The surface this nanobody covers is mostly helical and rich in acidic side chains, with a few hydrophobic patches and a flanking loop. It belongs to subunit IIA of a PTS lactose/cellobiose transporter from Bacillota.

The target sequence: MENEMELTIMRLITAAGDARSLAMQAIRAARAGHLDEADALMIECDKKMVDAHQCQTGLIFAETNGSPVPITLLMVHAQDHVMNAMTVKDMAGEMIEMIRAATPAEKPWK

The starting nanobody: EVQLVESGGGVVQPGGSLRLSCAASGFTFGYSGMSWVRQAPGKGPEWVSYISAYRNKKRYADSVKGRFTISRDNSKNTLYLQMNSLRPEDTALYYCAKPKSGGYEWDFDLSSQGTLVTVSS

Structure prediction before any mutation:
Amino acid sequence: MENEMELTIMRLITAAGDARSLAMQAIRAARAGHLDEADALMIECDKKMVDAHQCQTGLIFAETNGSPVPITLLMVHAQDHVMNAMTVKDMAGEMIEMIRAATPAEKPWK
Amino acid sequence: EVQLVESGGGVVQPGGSLRLSCAASGFTFGYSGMSWVRQAPGKGPEWVSYISAYRNKKRYADSVKGRFTISRDNSKNTLYLQMNSLRPEDTALYYCAKPKSGGYEWDFDLSSQGTLVTVSS
Repeated sequence: MENEMELTIMRLITAAGDARSLAMQAIRAARAGHLDEADALMIECDKKMVDAHQCQTGLIFAETNGSPVPITLLMVHAQDHVMNAMTVKDMAGEMIEMIRAATPAEKPWK
Repeated sequence: EVQLVESGGGVVQPGGSLRLSCAASGFTFGYSGMSWVRQAPGKGPEWVSYISAYRNKKRYADSVKGRFTISRDNSKNTLYLQMNSLRPEDTALYYCAKPKSGGYEWDFDLSSQGTLVTVSS
């Protein structure tokens, strides 16, 4: 019981960490002029954020159905990872669009 | 092998509308940005519009802003260009294009014959 909750929390941390890593990789790809690669990495980043959200939703449903999850340091840590990943994803999206806007449109047609 | 097949061109009066389609195959459509390019008689290719793979961010040439709308349906592997308020200077052969894979090259793979749009009285 307790071990399965810890595994669920570690799954949440892992999904959020993967999303953050993908977003950082996307920024680096965009800076190198690889805008299609950056977009593909952000698509994968979004998929990881869906995984993290689904995990949170499962925990919330358990609480509302009379099985509340204990608030532990490990759970707080997991939530920090999710919030950090969400913020990095949003900022990466904005950074990529700034780089895209600075790229001359007519050059892709040569 | 990448294949892009355009359709929907025709002859219209000034002020008219057309919707172009581009059927795509041979690559992961949803992961690729896509563009429309046109070539008027006696002129070089002119970029018209772009739509990104992530969040469908759209760009337009100044000559078509407000009149043309690019869109895509990833479930059908299809790119669209809605052209409204058409003018004689929009007369051209229209192509869809994708960037080269990997994103290192800004050249486009133009592998189609295009679809002809003629705007005349």

Every structure and binding effect here is a computed best guess, with nothing measured. Residues are numbered sequentially along each chain, without an antibody scheme. Each mutant is built on, and compared with, the best design so far: the baseline.

How does A53Y rate as a change to the binder? Very harmful, the prediction says. The binder's A53 hydrogen-bonds through its backbone to target D39, whereas the tyrosine mutant cannot be placed reliably. With the backbone so close to the target, there is probably no room for a ring.

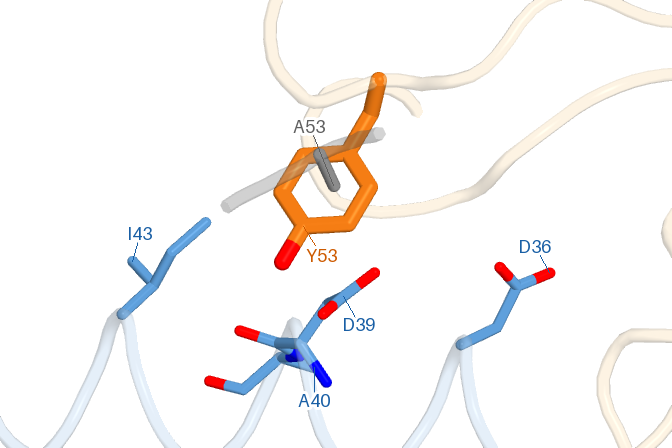
A53Y beside target D36, D39, A40 and I43, with the old side chain gray, the new one orange and the target blue. In every panel, a dashed line is a polar contact in that particular model; the description keeps to bonds found in a majority of the models.

Does K57T favor or disfavor binding? It is predicted to favor it, and becomes the baseline. The lysine only rests against target E97, while the shorter threonine hydrogen-bonds to it and also meets target R100. Removing a positive charge beside that arginine may help. Elsewhere, binder Y50 loses its hydrogen bond to target R100, and binder W106 gains one to the backbone of target E106.

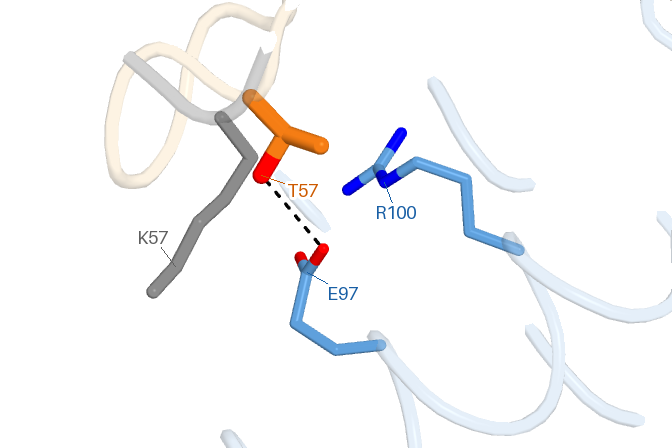
K57T with target E97 and R100.

Is F108Y a better binder, a worse one or an equivalent? Equivalent, as modelled, so it is not kept. On this baseline, neither ring makes lasting contact with the target, which may leave the added hydroxyl little to do.

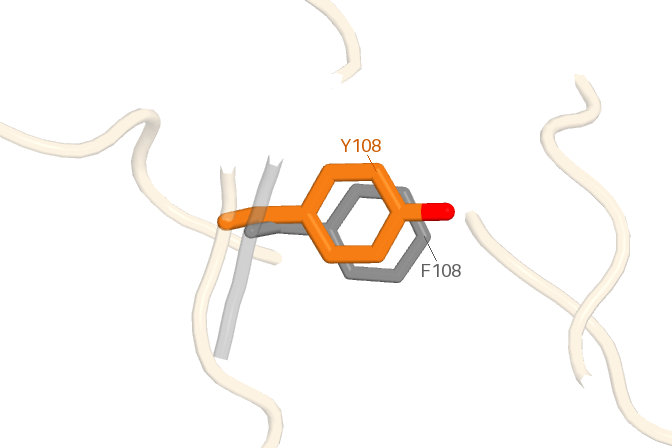
F108Y, with no target residue near enough to draw.

Is T57Y+S101H predicted to bind more strongly? No, more weakly. The tyrosine still touches target R100 but gives up the hydrogen bond to E97. Binder S101 only grazes target D36, and histidine finds no regular partner. The lost bond is a plausible cause, though neither swap is tested alone.

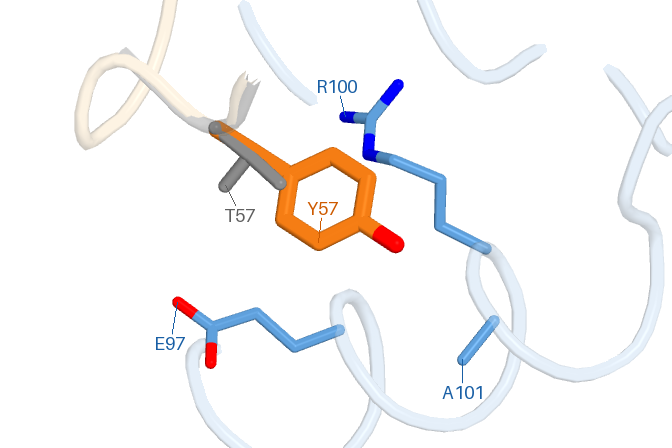
T57Y with target E97, R100 and A101.

Would A53W+Y54M mature affinity? No, predicted affinity erodes sharply, and no convincing complex forms. In the baseline, binder Y54 lies against target D39, M42 and D46. Losing that ring may hurt, and tryptophan probably repeats the crowding suspected for A53Y.

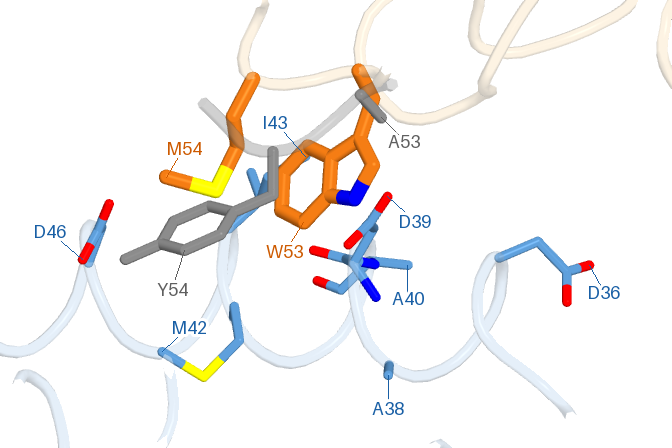
A53W+Y54M laid onto the earlier pose, near target D39, M42, I43 and D46.

Is G30T+Y31A a better binder than the baseline? No, it is predicted to be poorer. Binder position 30 only brushes target I43 either way. Binder Y31, however, covers target A40, I43 and E44 and hydrogen-bonds to E44 and K47. Alanine has neither ring nor hydroxyl and keeps only faint contact, which likely explains the drop.

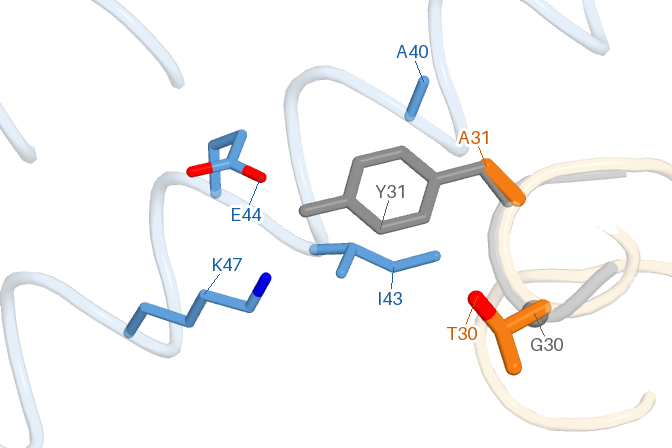
G30T+Y31A with target A40, I43, E44 and K47.

How does R59D rate? Harmful to predicted binding. The arginine reaches the target's loop, hydrogen-bonding to the backbone of R100 and T103 and leaning on A105. Aspartate cannot donate those bonds. It forms a salt bridge with target K107 instead, apparently too little compensation.

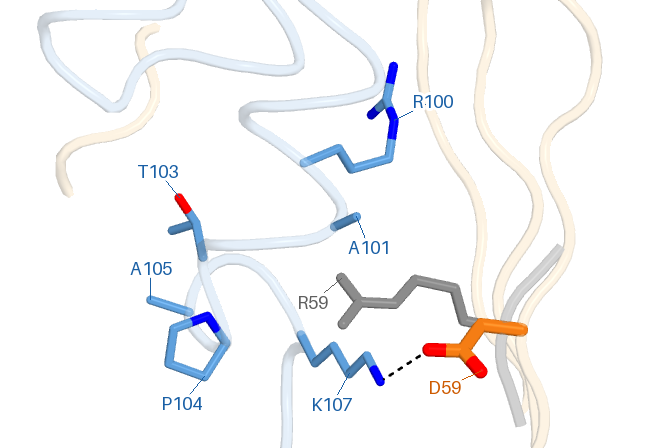
R59D with target R100, T103, A105 and K107.

Does Y54S+R55G favor binding? It strongly disfavors modelled binding, leaving no dependable pose. The pair removes both the ring that sits on target M42 and an arginine that touches target G93 and forms a salt bridge with E94. Either loss could matter, as could the flexibility glycine adds.

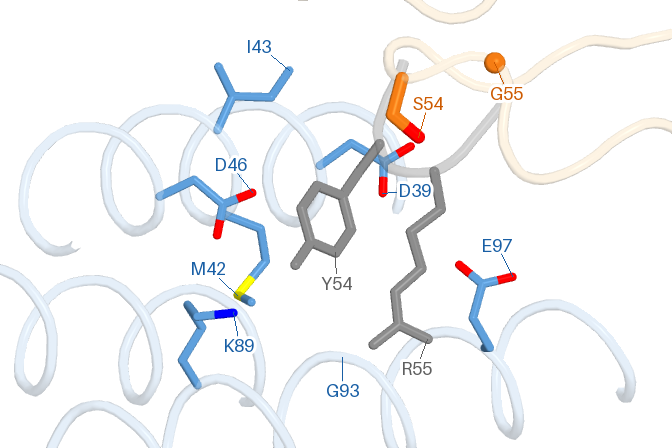
Y54S+R55G laid onto the earlier pose, near target M42, D46, G93 and E97.

Is S52D+Y54F better, worse or equivalent? Far worse in the prediction, with no settled binding position. Binder S52 sits lightly against target D39 and R100, so aspartate may be repelled by D39. Phenylalanine also lacks the hydroxyl that can bond to target D46, and the two effects cannot be separated here.

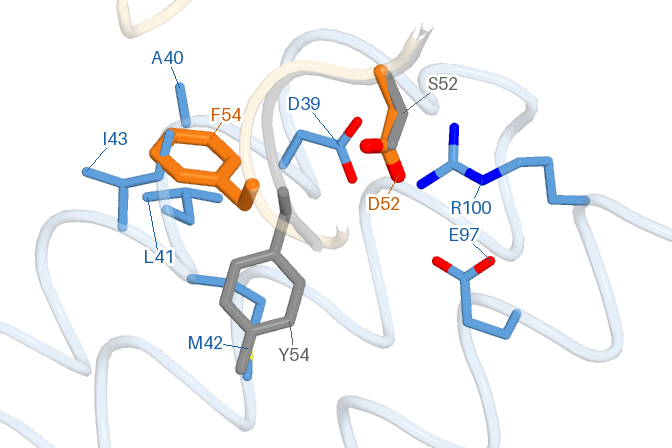
S52D+Y54F laid onto the earlier pose, near target D39, M42, I43 and R100.

Is Y50A+S52E expected to bind more strongly? No, far more weakly, and its placement is uncertain. Both original residues make only glancing contact with target D39 and R100. A larger, acidic side chain near D39 is one suspect, and a gap left by the tyrosine is another.

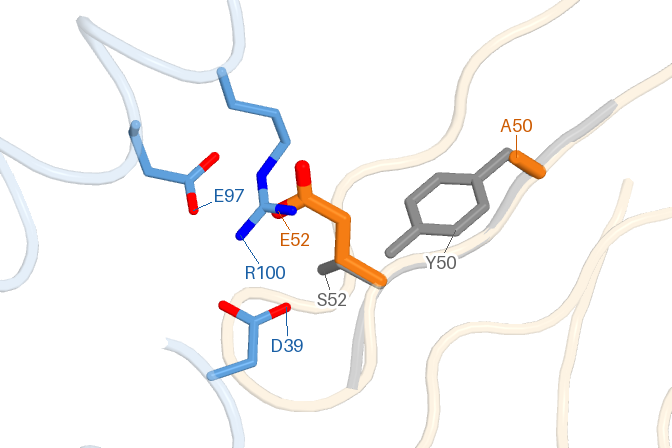
Y50A+S52E laid onto the earlier pose, near target D39, E97 and R100.

Would Y50K mature affinity? Yes, predicted affinity rises, and the swap joins K57T in the baseline. The tyrosine skims target D39 and R100, and the lysine has no consistent partner at this stage, so the benefit may be indirect. Binder A53 regains its backbone bond to target D39, while binder R55 and P99 settle against target E97 and D36, respectively.

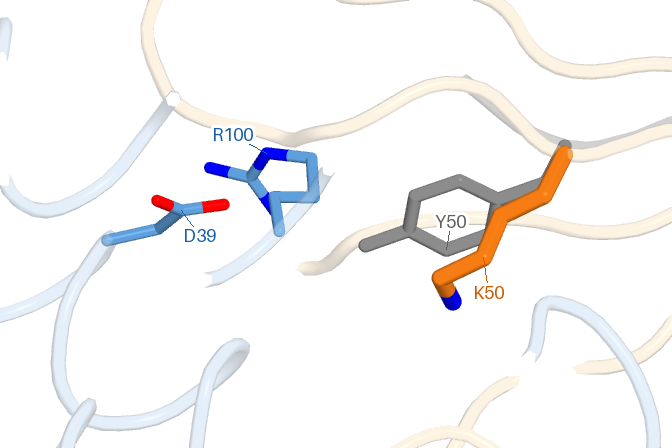
Y50K with target D39 and R100.

Does S52R beat this new baseline? No, it is modelled as a poorer binder. Unlike serine, arginine forms salt bridges with target D39 and E97, but it also brings positive charge close to target R100. Binder A53 and T57 lose their hydrogen bonds to those same two acids, so the new contacts seem to cost more than they bring.

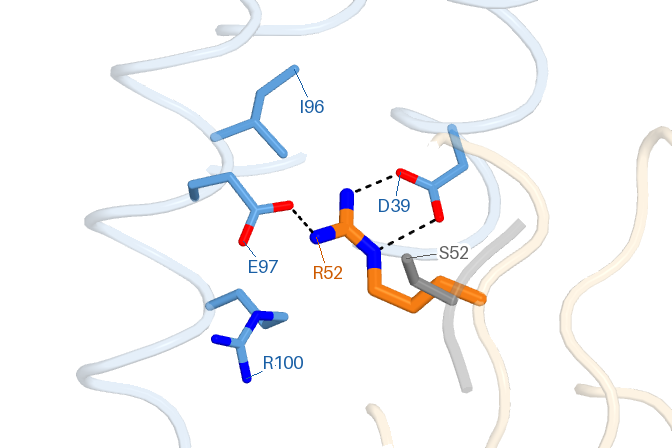
S52R with target D39, I96, E97 and R100.

How does G33D in the binder rate? Harmful, by prediction. The glycine's backbone hydrogen-bonds to target D36. Aspartate loses that bond and gains a salt bridge with target R100, but presses against target D36 and D39. Repulsion from these acids probably outweighs the bridge.

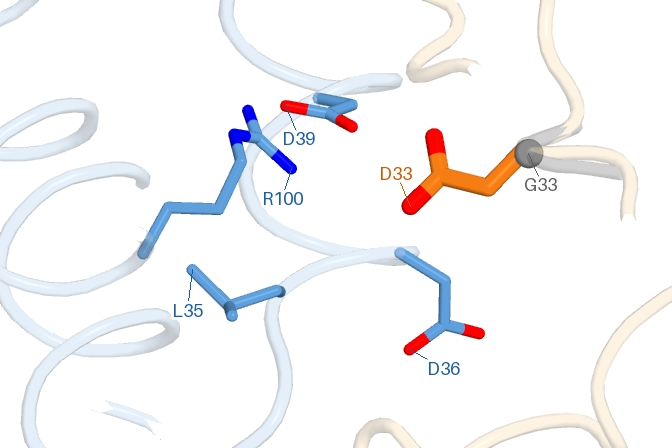
G33D with target L35, D36, D39 and R100.

Does E105Y favor or disfavor binding? Neither, as computed, so the glutamate stays. The tyrosine keeps the contact with target L35, reaches R100 and T103, and adds a backbone bond to target G33. Meanwhile binder Y31 stops packing against target E44 and binder A53 loses its bond to target D39, which may cancel the gains.

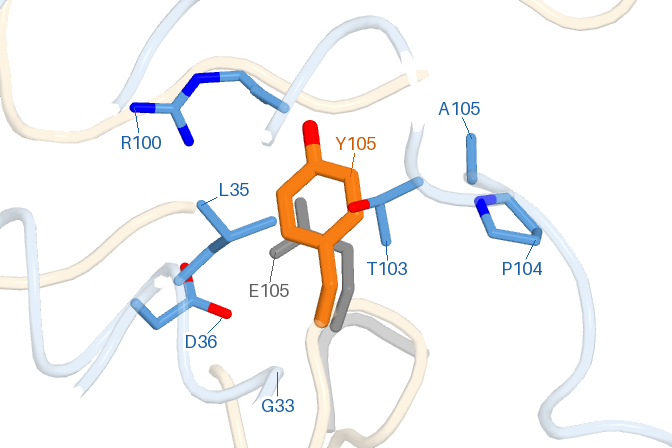
E105Y with target G33, L35, R100 and T103.

Is S52I better, worse or equivalent? It is predicted to be far worse. Isoleucine presses on target D39 and R100, which serine hardly meets, and binder A53 again loses its backbone bond. Since an uncharged replacement also fails, size looks like the common problem at position 52.

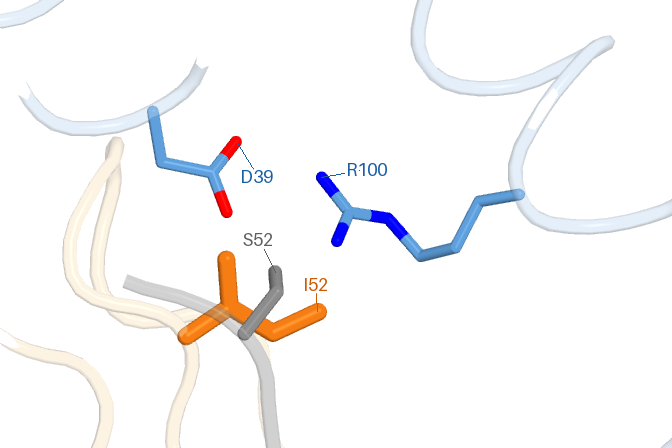
S52I with target D39 and R100.

Is Y31W+S32Y predicted to bind more strongly? No, it appears comparable, and the baseline stands. Tryptophan retains target I43 but drops the hydrogen bonds to E44 and K47, while binder position 32 loses a faint touch on target D36. Set beside the mutant carrying Y31A, this suggests that an aromatic ring at 31 matters more than those bonds.

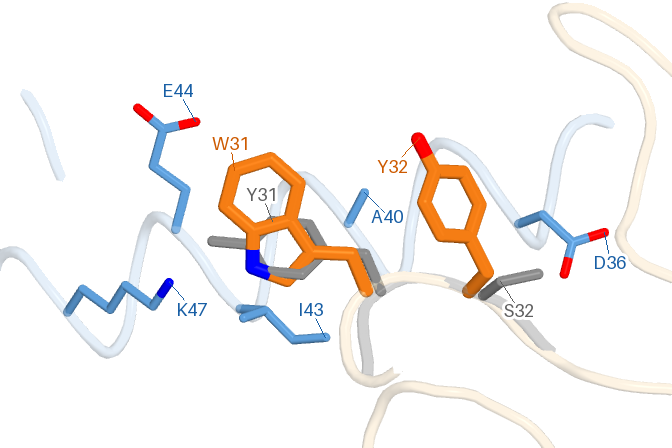
Y31W+S32Y with target D36, A40, I43, E44 and K47.

Would G30W+F108Y mature affinity? Yes, computed affinity improves, and both swaps are kept. The contacts do not explain why: tryptophan, like glycine, only brushes target I43, and binder position 108 still has no stable partner. The only new contact is between binder E105 and target A105. F108Y alone was neutral, which hints at G30W, but that was on an earlier baseline.

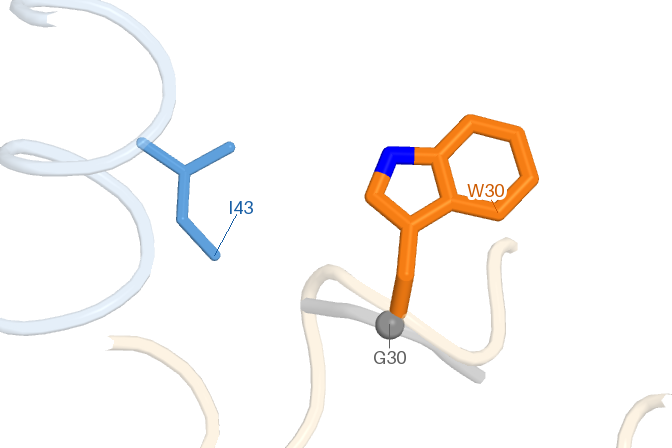
G30W with target I43.

The best design overall is therefore G30W+Y50K+K57T+F108Y, predicted to bind far better than the start, with a confidently modelled interface.

Its sequence: EVQLVESGGGVVQPGGSLRLSCAASGFTFWYSGMSWVRQAPGKGPEWVSKISAYRNTKRYADSVKGRFTISRDNSKNTLYLQMNSLRPEDTALYYCAKPKSGGYEWDYDLSSQGTLVTVSS

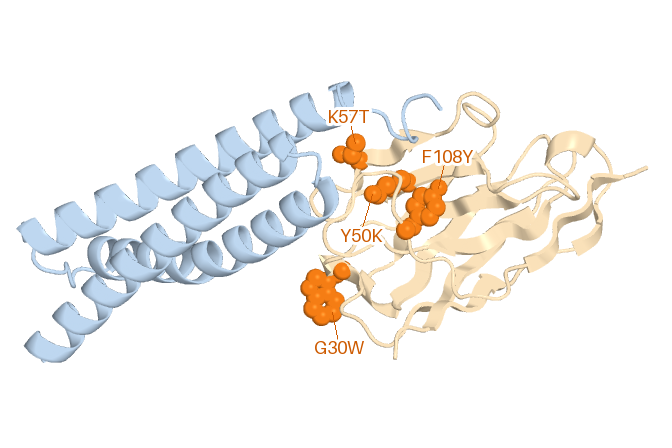
The final complex, with the target pale blue, the binder pale orange and the side chains that differ from the start as orange spheres.

So what does this target want? Along the target helix from D39 to K47, the predictions favor aromatic rings at binder positions 31 and 54, where tyrosines cover I43 and hydrogen-bond to nearby charged residues. On the neighboring helix and loop, they favor a short, polar threonine at binder position 57 for target E97, and arginine at 59 for the target backbone. Binder R55 pairs with target E94, and binder W47 and W106, never varied, lie against the loop. Lysine is favored at binder position 50, and in the final complex it forms a salt bridge with target D36. Binder W30 and Y108 help as a pair, for unclear reasons.

The predictions also favor keeping binder G33, S52 and A53 small, apparently so that the backbone can approach target D36 and D39. They argue against bulk or negative charge at these positions, and against trading established hydrogen bonds for a new salt bridge.